User: The target is 2-amino-4-hydroxy-6-hydroxymethyldihydropteridine pyrophosphokinase, a folate-pathway enzyme, from Caldithrix abyssi.

Target sequence: MQYWIGLGSNLGDRLENLKLARQALNRFGTIQCSSPVYQTAAWGKKDQPPFLNAVVLLESGLNPFRLLRKLKQTEVRLGRTKSERWGPRKIDLDILEWEGTPVQTSILKIPHPLLKQRVFVLQPMAWIDQQFTFRSGEKIATLLQQLEGHDDCQLLIEKW

Starting 92-residue minibinder: MENIKKAEEKLSKMSEETLKNAVLFFIDHSLDQAEYEPDKEKQKKIKKYLEKLEEAVKSGKISVFQIIRKFFKDEEYFEDFLIFLYFIYFDD

Structure prediction before any mutation:
């Protein structure tokens, strides 16, 4: 099954965190494609460092719930302290979309609920597949043209 | 549906430690998903409910199995938990 995996980091050596997380994905399947790394400016100029974001296209035999568990275990291993559920995170790993039927549970929703609203996800996805079509029939290129915040999401590293 | 029934049948046979870890994982990630609830009053209600469940599980005052039976009365949470259990523990 093909999965679209979002990667984000806003703490520590952000690029190294993305590299380690992508390396971990190779244990869960075969990476078909990796987007460039994008930097998203901090919205509202809060006390938050900017995110580095990328998207990976992963071919995996894991069902969505087993993959979710593997991704969350990877997040913990790479930077979440044992005692902090709501603390800073070195890495975020999300299931954005998959080729299977939609998942709608209290623990996991696929497509990701905010997928169509996040330029820092849509830009890397469009880089991988400019013809990507949402389940609604909407094209990703059309949606990106309509979204504000393009200036806040810049290609930083093409190959990593 | 067959997969959910299989999980339900095996629920009472899980060890307390395994069941505790499964429930805490489920609660933690359900709280993450609740952040996307657009109805803010519903979101607040869900978060309060799940946080109380988490506190009860961590206290150890009653068994996790009793907590599931008493507090997962809502069909949505019980069925979602059974889906999770099936795919994590029983789907090969």
């Amino acid at each position: 099954m093909q999965y679209w995996i979002g990667l984000g980091s806003n703490l520590g050596d952000r690029l190294e965190n993305l590299k380690l997380a992508r390396q971990a994905l190779n244990r869960f399947g075969t990476i078909q494609c990796s987007s460039p790394v994008y930097q998203t400016a901090a919205w509202g100029k809060k006390d938050q460092p900017p995110f580095l974001n990328a998207v990976v296209l992963l071919e995996s035999g894991l069902n969505p719930f087993r993959l979710l568990r593997k991704l969350k275990q990877t997040e913990v291993r790479l930077g979440r302290t044992k005692s902090e559920r709501w603390g800073p995170r070195k890495i975020d790993l999300d299931i954005l979309e998959w080729e299977g039927t939609p998942v709608q549970t209290s623990i996991l929703k696929i497509p990701h609920p905010l997928l169509k609203q996040r330029v820092f996800v849509l830009q890397p996805m469009a880089w991988i597949d400019q013809q990507f079509t949402f389940r609604s029939g909407e094209k990703i290129a059309t949606l990106l043209q309509q979204l504000e915040g393009h200036d806040d999401c810049q290609l930083l590293i093409e190959k990593w | 549906m067959e997969n959910i029934k299989k999980a339900e049948e095996k629920l009472s046979k899980m060890s307390e430690e395994t069941l505790k870890n499964a429930v805490l994982f489920f609660i933690d990630h359900s709280l993450d998903q609740a952040e996307y609830e657009p109805d803010k009053e519903k979101q607040k209600k869900i978060k309060k409910y799940l946080e109380k469940l988490e506190e009860a599980v961590k206290s150890g005052k009653i068994s996790v199995f009793q907590i599931i039976r008493k507090f997962f009365k809502d069909e949505e949470y019980f069925e979602d938990f059974l889906i999770f259990l099936y795919f994590i523990y029983f789907d090969d």

What is the site like?

Expert: It spans a target helix bearing Phe65, Arg66, Arg69 and Lys72, loop residues Arg80, Arg85 and Trp86, and the stretch from Thr105 to Leu114. The binder meets it mainly through helices 2 and 5. All structures and binding changes here are computed predictions, not laboratory measurements.

User: Binder Gln33, in helix 2, rests against target Ser106, Ile107 and Leu108. How does Gln33→Arg affect the bound state?

Expert: It is predicted to be destabilised. No reliable pose emerges; arginine may be too long, or unwelcome at an already positive site.

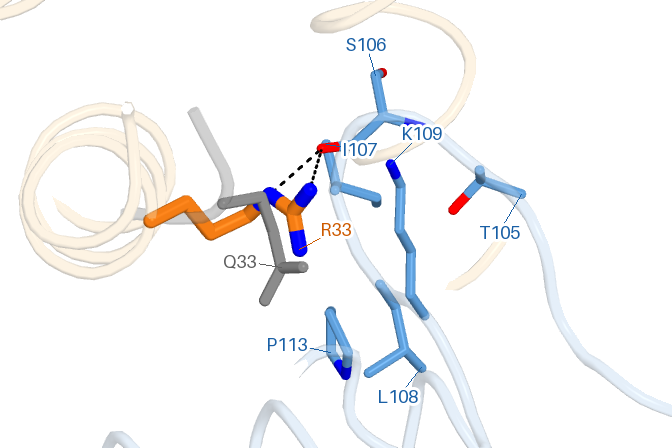
Gln33→Arg near target Ser106, Ile107 and Leu108, with the old side chain gray, the new orange and target residues blue. Each close-up shows one of several predicted models, with close polar atoms joined by dashes; the text counts only contacts that most of the models share.

User: Binder Ser30 (helix 2) hydrogen-bonds to target Ser106, while Phe87 (helix 5) contacts target Asn63, Phe65 and Arg66. Is binding enhanced by Ser30→Ala with Phe87→Met?

Expert: Yes, in the prediction, and this becomes the running best. Ala30 only grazes the target. Met87 keeps its predecessor's contacts and adds a backbone hydrogen bond to target Asn63, while binder Ile88 gains one to target Arg66. Flexible methionine may seat the helix better, though neither replacement is tested alone.

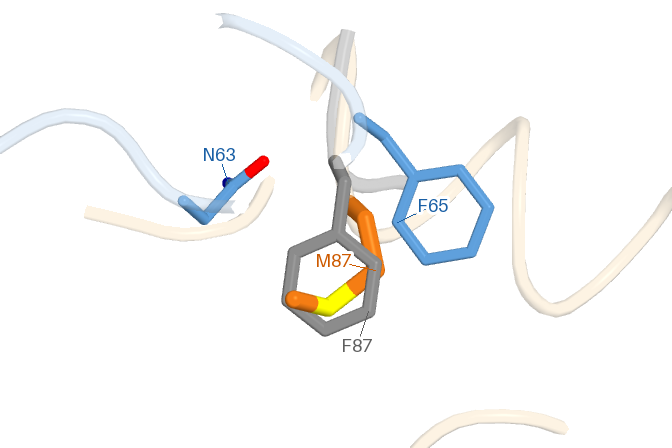
Phe87→Met beside target Asn63 and Phe65.

User: Binder loop residue Glu76 has no steady contact; Ile88, in helix 5, lies against target Phe65, Arg66 and Arg69. Would Glu76→Asp with Ile88→His raise or lower binding?

Expert: Lower it, the prediction suggests. Asp76 stays unengaged, and His88 hydrogen-bonds to target Arg69 but leaves Phe65. Losing that hydrophobic contact is a plausible cause.

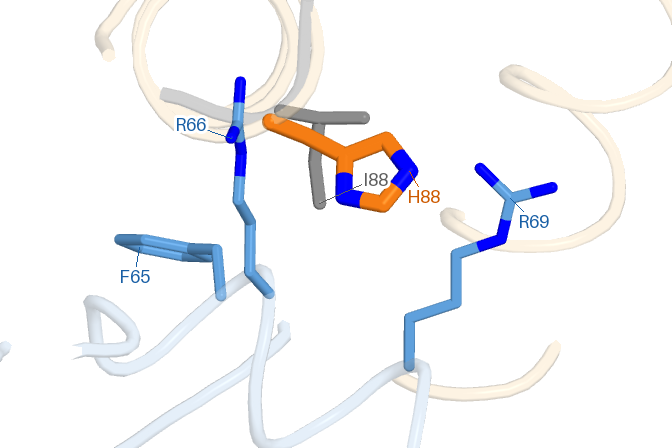
Ile88→His beside target Phe65, Arg66 and Arg69.

User: Binder Tyr89, in helix 5, just brushes target Arg66. Say whether Tyr89→Asp raises binding.

Expert: It doesn't; predicted binding falls. Asp89 forms a salt bridge with Arg66, but binder Ile88 and Asp91 lose their backbone hydrogen bonds to that arginine, and Asp91 its bond to target Asn63. The new pairing may pull the helix end out of place.

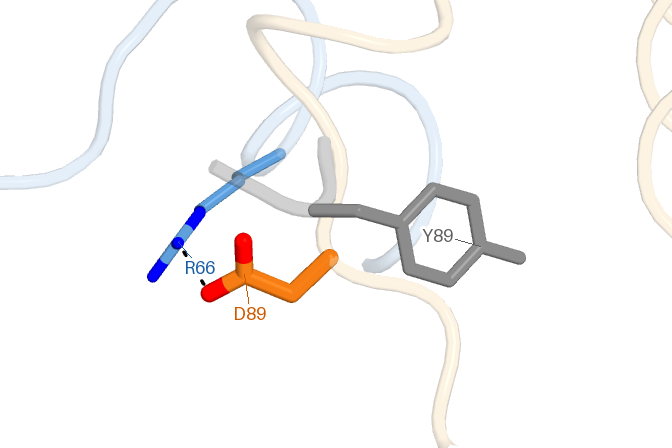
Tyr89→Asp beside target Arg66.

User: Binder Asp80, in helix 5, touches target Thr105 and hydrogen-bonds to Ser106's backbone and side chain. Assess whether Asp80→Leu damages binding.

Expert: It does; modelled binding suffers badly, with no dependable pose. Leucine's side chain cannot accept those hydrogen bonds, which probably anchor the helix.

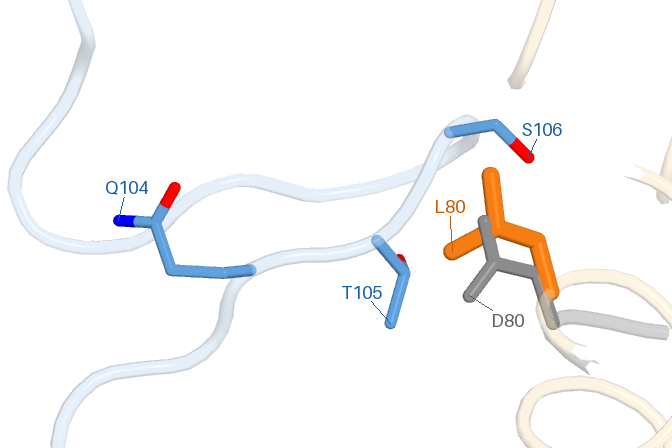
Asp80→Leu overlaid on the earlier pose, near target Thr105 and Ser106.

User: Binder Phe25, in helix 2, leans on target Arg69, and Glu76 has no steady partner. What is the impact of Phe25→Ile with Glu76→Ile?

Expert: The computed bound state is strongly destabilised, and its geometry is uncertain. Losing an aromatic face against arginine could be responsible, as could removing a negative charge.

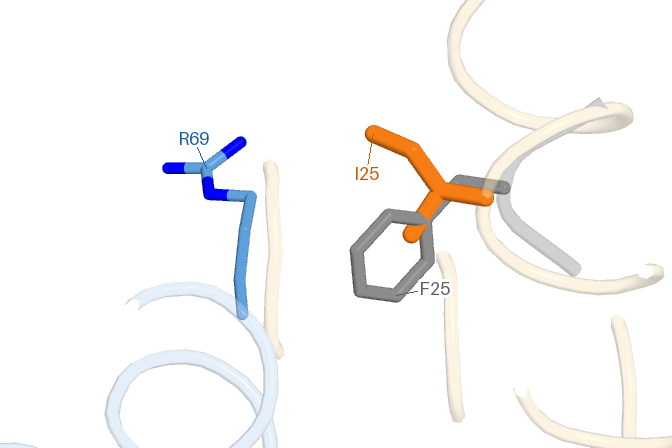
Phe25→Ile overlaid on the earlier pose, near target Arg69.

User: Binder Asp32 (helix 2) forms a salt bridge with target Lys72; Phe90 (helix 5) grazes target Arg66. Does Asp32→Ser with Phe90→Leu enhance binding?

Expert: No, predicted binding is greatly diminished, and the binder finds no clear placement. Serine may forfeit the salt bridge without offering packing in return, but the two effects cannot be separated.

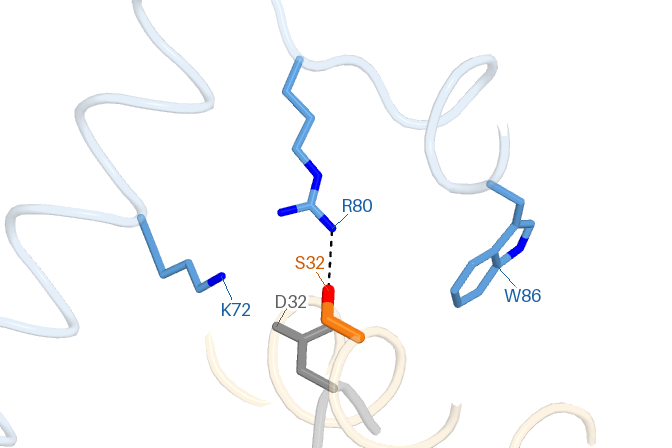
Asp32→Ser near target Lys72, Arg80 and Trp86.

User: Binder Phe26, in helix 2, presses on target Ile107. Would Phe26→Leu raise or lower binding?

Expert: It is expected to lower it. The pose becomes uncertain, perhaps because leucine covers Ile107 less fully than the ring does.

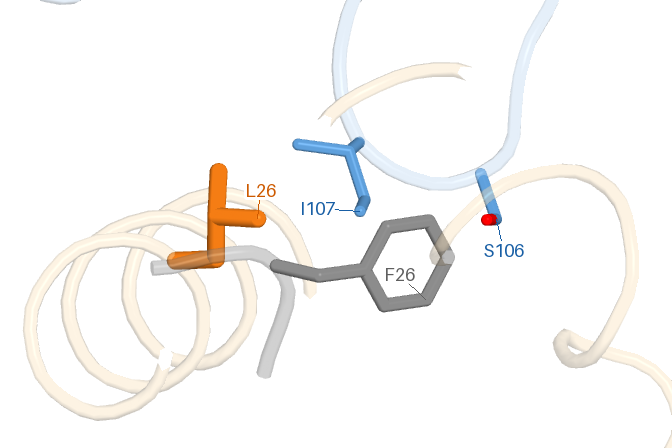
Phe26→Leu near target Ser106 and Ile107.

User: Binder Gln33 touches target Ser106 through Leu108, and Tyr89 skims target Arg66. Say whether Gln33→Asp with Tyr89→Gln raises binding.

Expert: It doesn't; computed binding drops sharply, leaving no trustworthy pose. Partly burying a charge at position 33 may be costly, though losing the tyrosine could also matter.

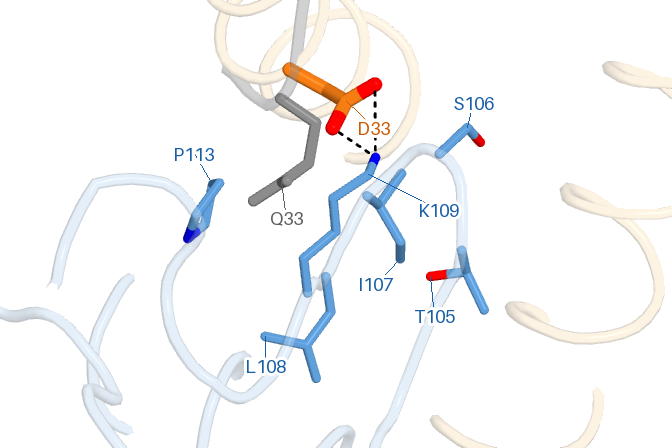
Gln33→Asp near target Ser106, Ile107 and Leu108.

User: Returning to binder Phe26, against target Ile107, assess whether Phe26→Ile damages binding.

Expert: It does; predicted binding suffers. Ile26 still touches Ile107, and binder His29, Phe84 and Tyr89 gain contacts, but Gln33 loses its packing on target Ser106 through Leu108. Together with the leucine variant, this suggests that the ring's size or shape matters.

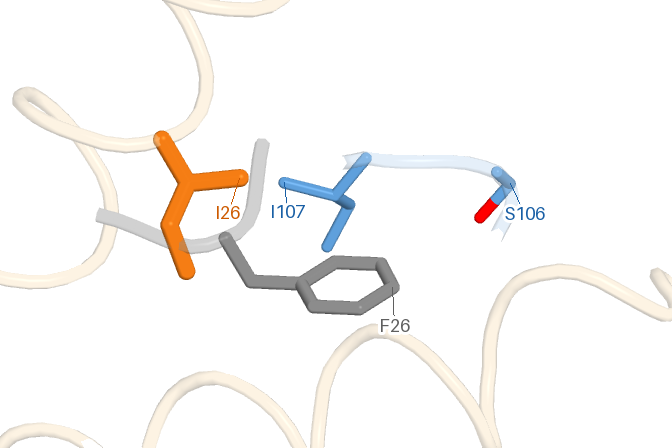
Phe26→Ile near target Ser106 and Ile107.

User: Binder Asn3, in helix 1, has no steady target contact. How does Asn3→Lys affect the bound state?

Expert: It is predicted to be stabilised, so Lys3 joins the running best. Lysine makes no steady contact either, and the interface doesn't explain the gain.

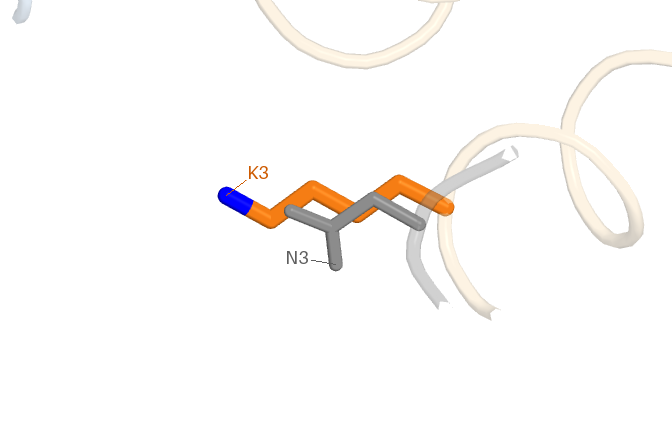
Asn3→Lys, with no target residue close enough to draw.

User: Binder Ile88 sits against target Phe65, Arg66 and Arg69. Is binding enhanced by Ile88→Tyr?

Expert: No, modelled binding is diminished. Like histidine, tyrosine hydrogen-bonds to Arg69 but abandons Phe65; binder Met87 also loses its backbone bond to target Arg66. Aliphatic packing seems worth more here than an added polar contact.

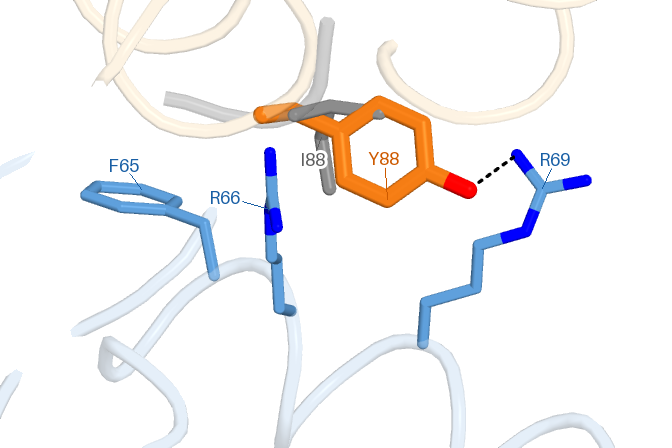
Ile88→Tyr beside target Phe65, Arg66 and Arg69.

User: In binder helix 5, Ile83 touches target Phe65, and Met87 contacts target Asn63, Phe65 and Arg66. Would Ile83→Leu with Met87→Ile raise or lower binding?

Expert: Lower it greatly, by prediction, with no settled pose. Isoleucine branches near the backbone and may fit poorly where methionine lies, although this variant isolates neither replacement.

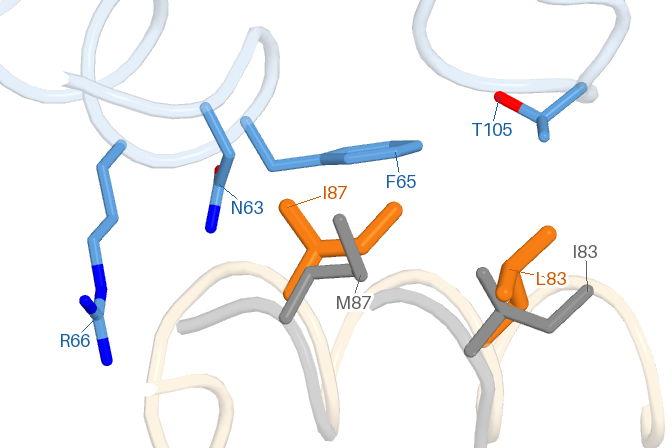
Met87→Ile and Ile83→Leu overlaid on the earlier pose, near target Asn63, Phe65 and Arg66.

User: Binder His29, in helix 2, nestles against target Leu68, Lys72 and Ile107. Say whether His29→Val raises binding.

Expert: It does, by a large predicted margin, giving a new running best. Val29 touches just Lys72 and Ile107. A compact nonpolar side chain probably suits this largely hydrophobic patch better than a polar ring.

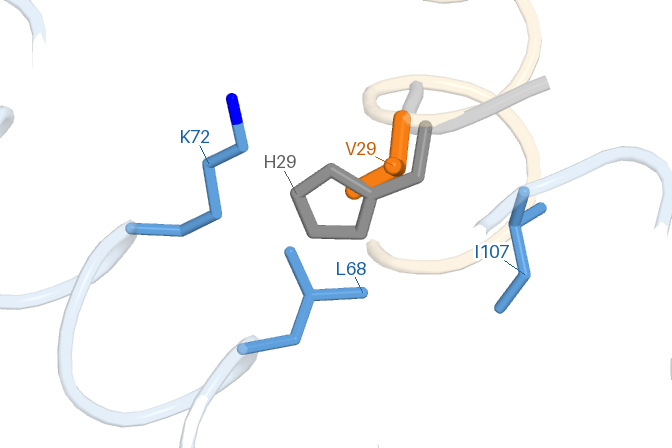
His29→Val among target Leu68, Lys72 and Ile107.

User: Binder Asp32 now forms salt bridges with target Lys72, Arg80 and Arg85, while Ile83 touches target Phe65. Assess whether Asp32→Leu with Ile83→Leu damages binding.

Expert: It doesn't; predicted binding improves, and both are carried forward. Leu32 lies along target Lys72 and Arg85, Leu83 keeps the Phe65 contact, and binder Val29 loses touch with Lys72. Unlike serine, leucine can cover the hydrocarbon stems of those basic residues, which may repay the lost salt bridges, though neither replacement earns sole credit.

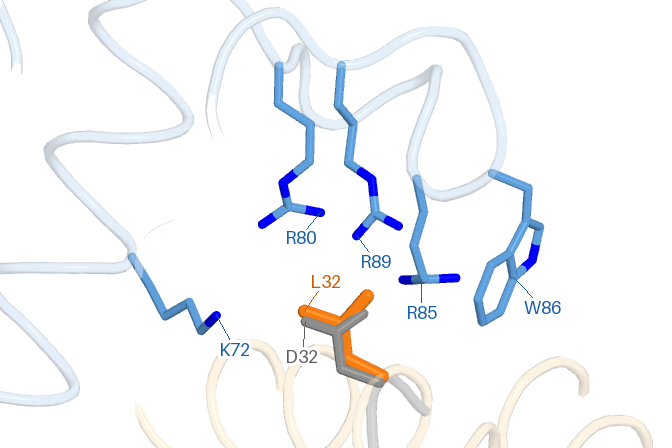
Asp32→Leu near target Lys72, Arg80 and Arg85.

User: In binder helix 2, Asn21 has no steady contact, and Gln33 touches target Ser106 and Ile107. How would you characterise Asn21→Asp with Gln33→Asn?

Expert: The modelled bound state is essentially as stable as before, so the running best stays. Asp21 remains unengaged, while Asn33 touches Ile107 and hydrogen-bonds to the backbone of both target residues. Binder Lys58 also no longer sits near the like charge of target Arg85. These gains may merely offset reduced packing.

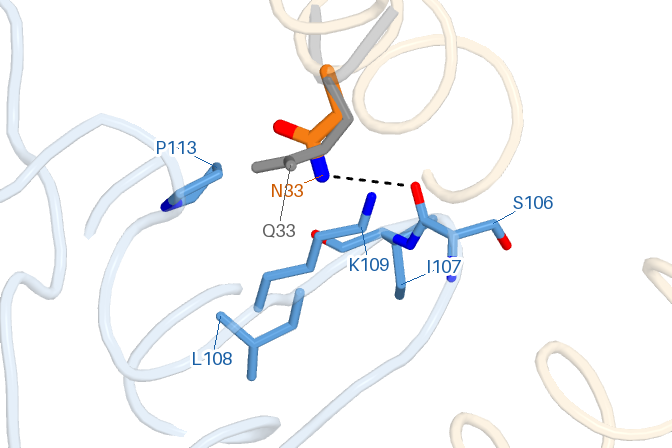
Gln33→Asn near target Ser106, Ile107 and Leu108.

User: In binder helix 2, Phe26 meets target Ile107 and Glu35 rests on target Trp86. Is binding enhanced by Phe26→Arg with Glu35→Phe?

Expert: No, it is predicted to be much diminished, with no reliable pose. Placing a charge against Ile107 is a likely cause, but the bulkier Phe35 may contribute.

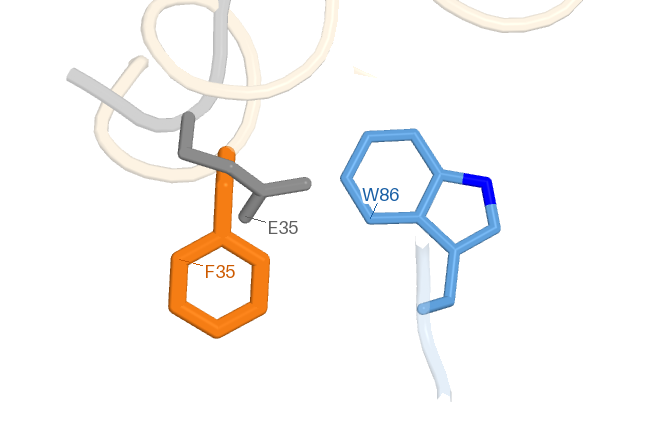
Glu35→Phe overlaid on the earlier pose, beside target Trp86.

User: Which design is best overall?

Expert: The one carrying Asn3→Lys, His29→Val, Ser30→Ala, Asp32→Leu, Ile83→Leu and Phe87→Met. It has a confidently modelled interface and is predicted to bind far better than the start.

Final sequence: MEKIKKAEEKLSKMSEETLKNAVLFFIDVALLQAEYEPDKEKQKKIKKYLEKLEEAVKSGKISVFQIIRKFFKDEEYFEDFLLFLYMIYFDD

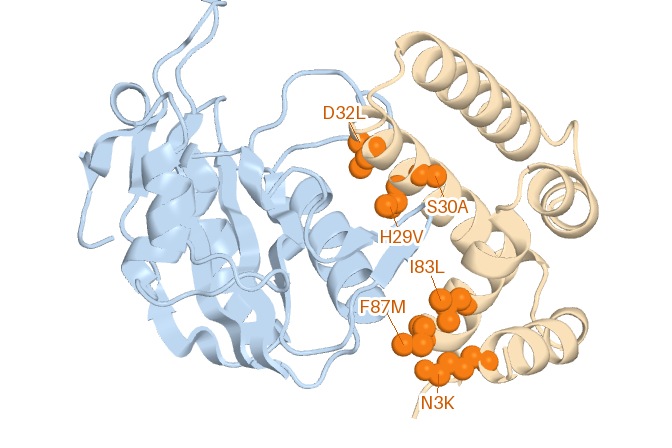
The final complex, with the target pale blue, the binder pale orange and side chains that differ from the start as orange spheres.

User: What does this target want from a binder?

Expert: On helix 2, the predictions favor aromatic Phe26 and compact Val29 against target Ile107, a neutral amide at 33, and probably Phe25 against target Arg69. They also favor Leu32 along target Lys72 and Arg85, at least alongside binder Leu83.

On helix 5, they favor Asp80 hydrogen-bonding to target Ser106, with nonpolar Leu83, Phe84, Met87 and Ile88 around target Phe65. Binder Asp28 and Glu54 keep salt bridges to target Arg85, though no variant tests them.

The predictions argue against charge at binder position 33, removing the ring at 26, adding polar rings at 88, or trading the hydrogen bonds to target Asn63 and Arg66 for a new salt bridge.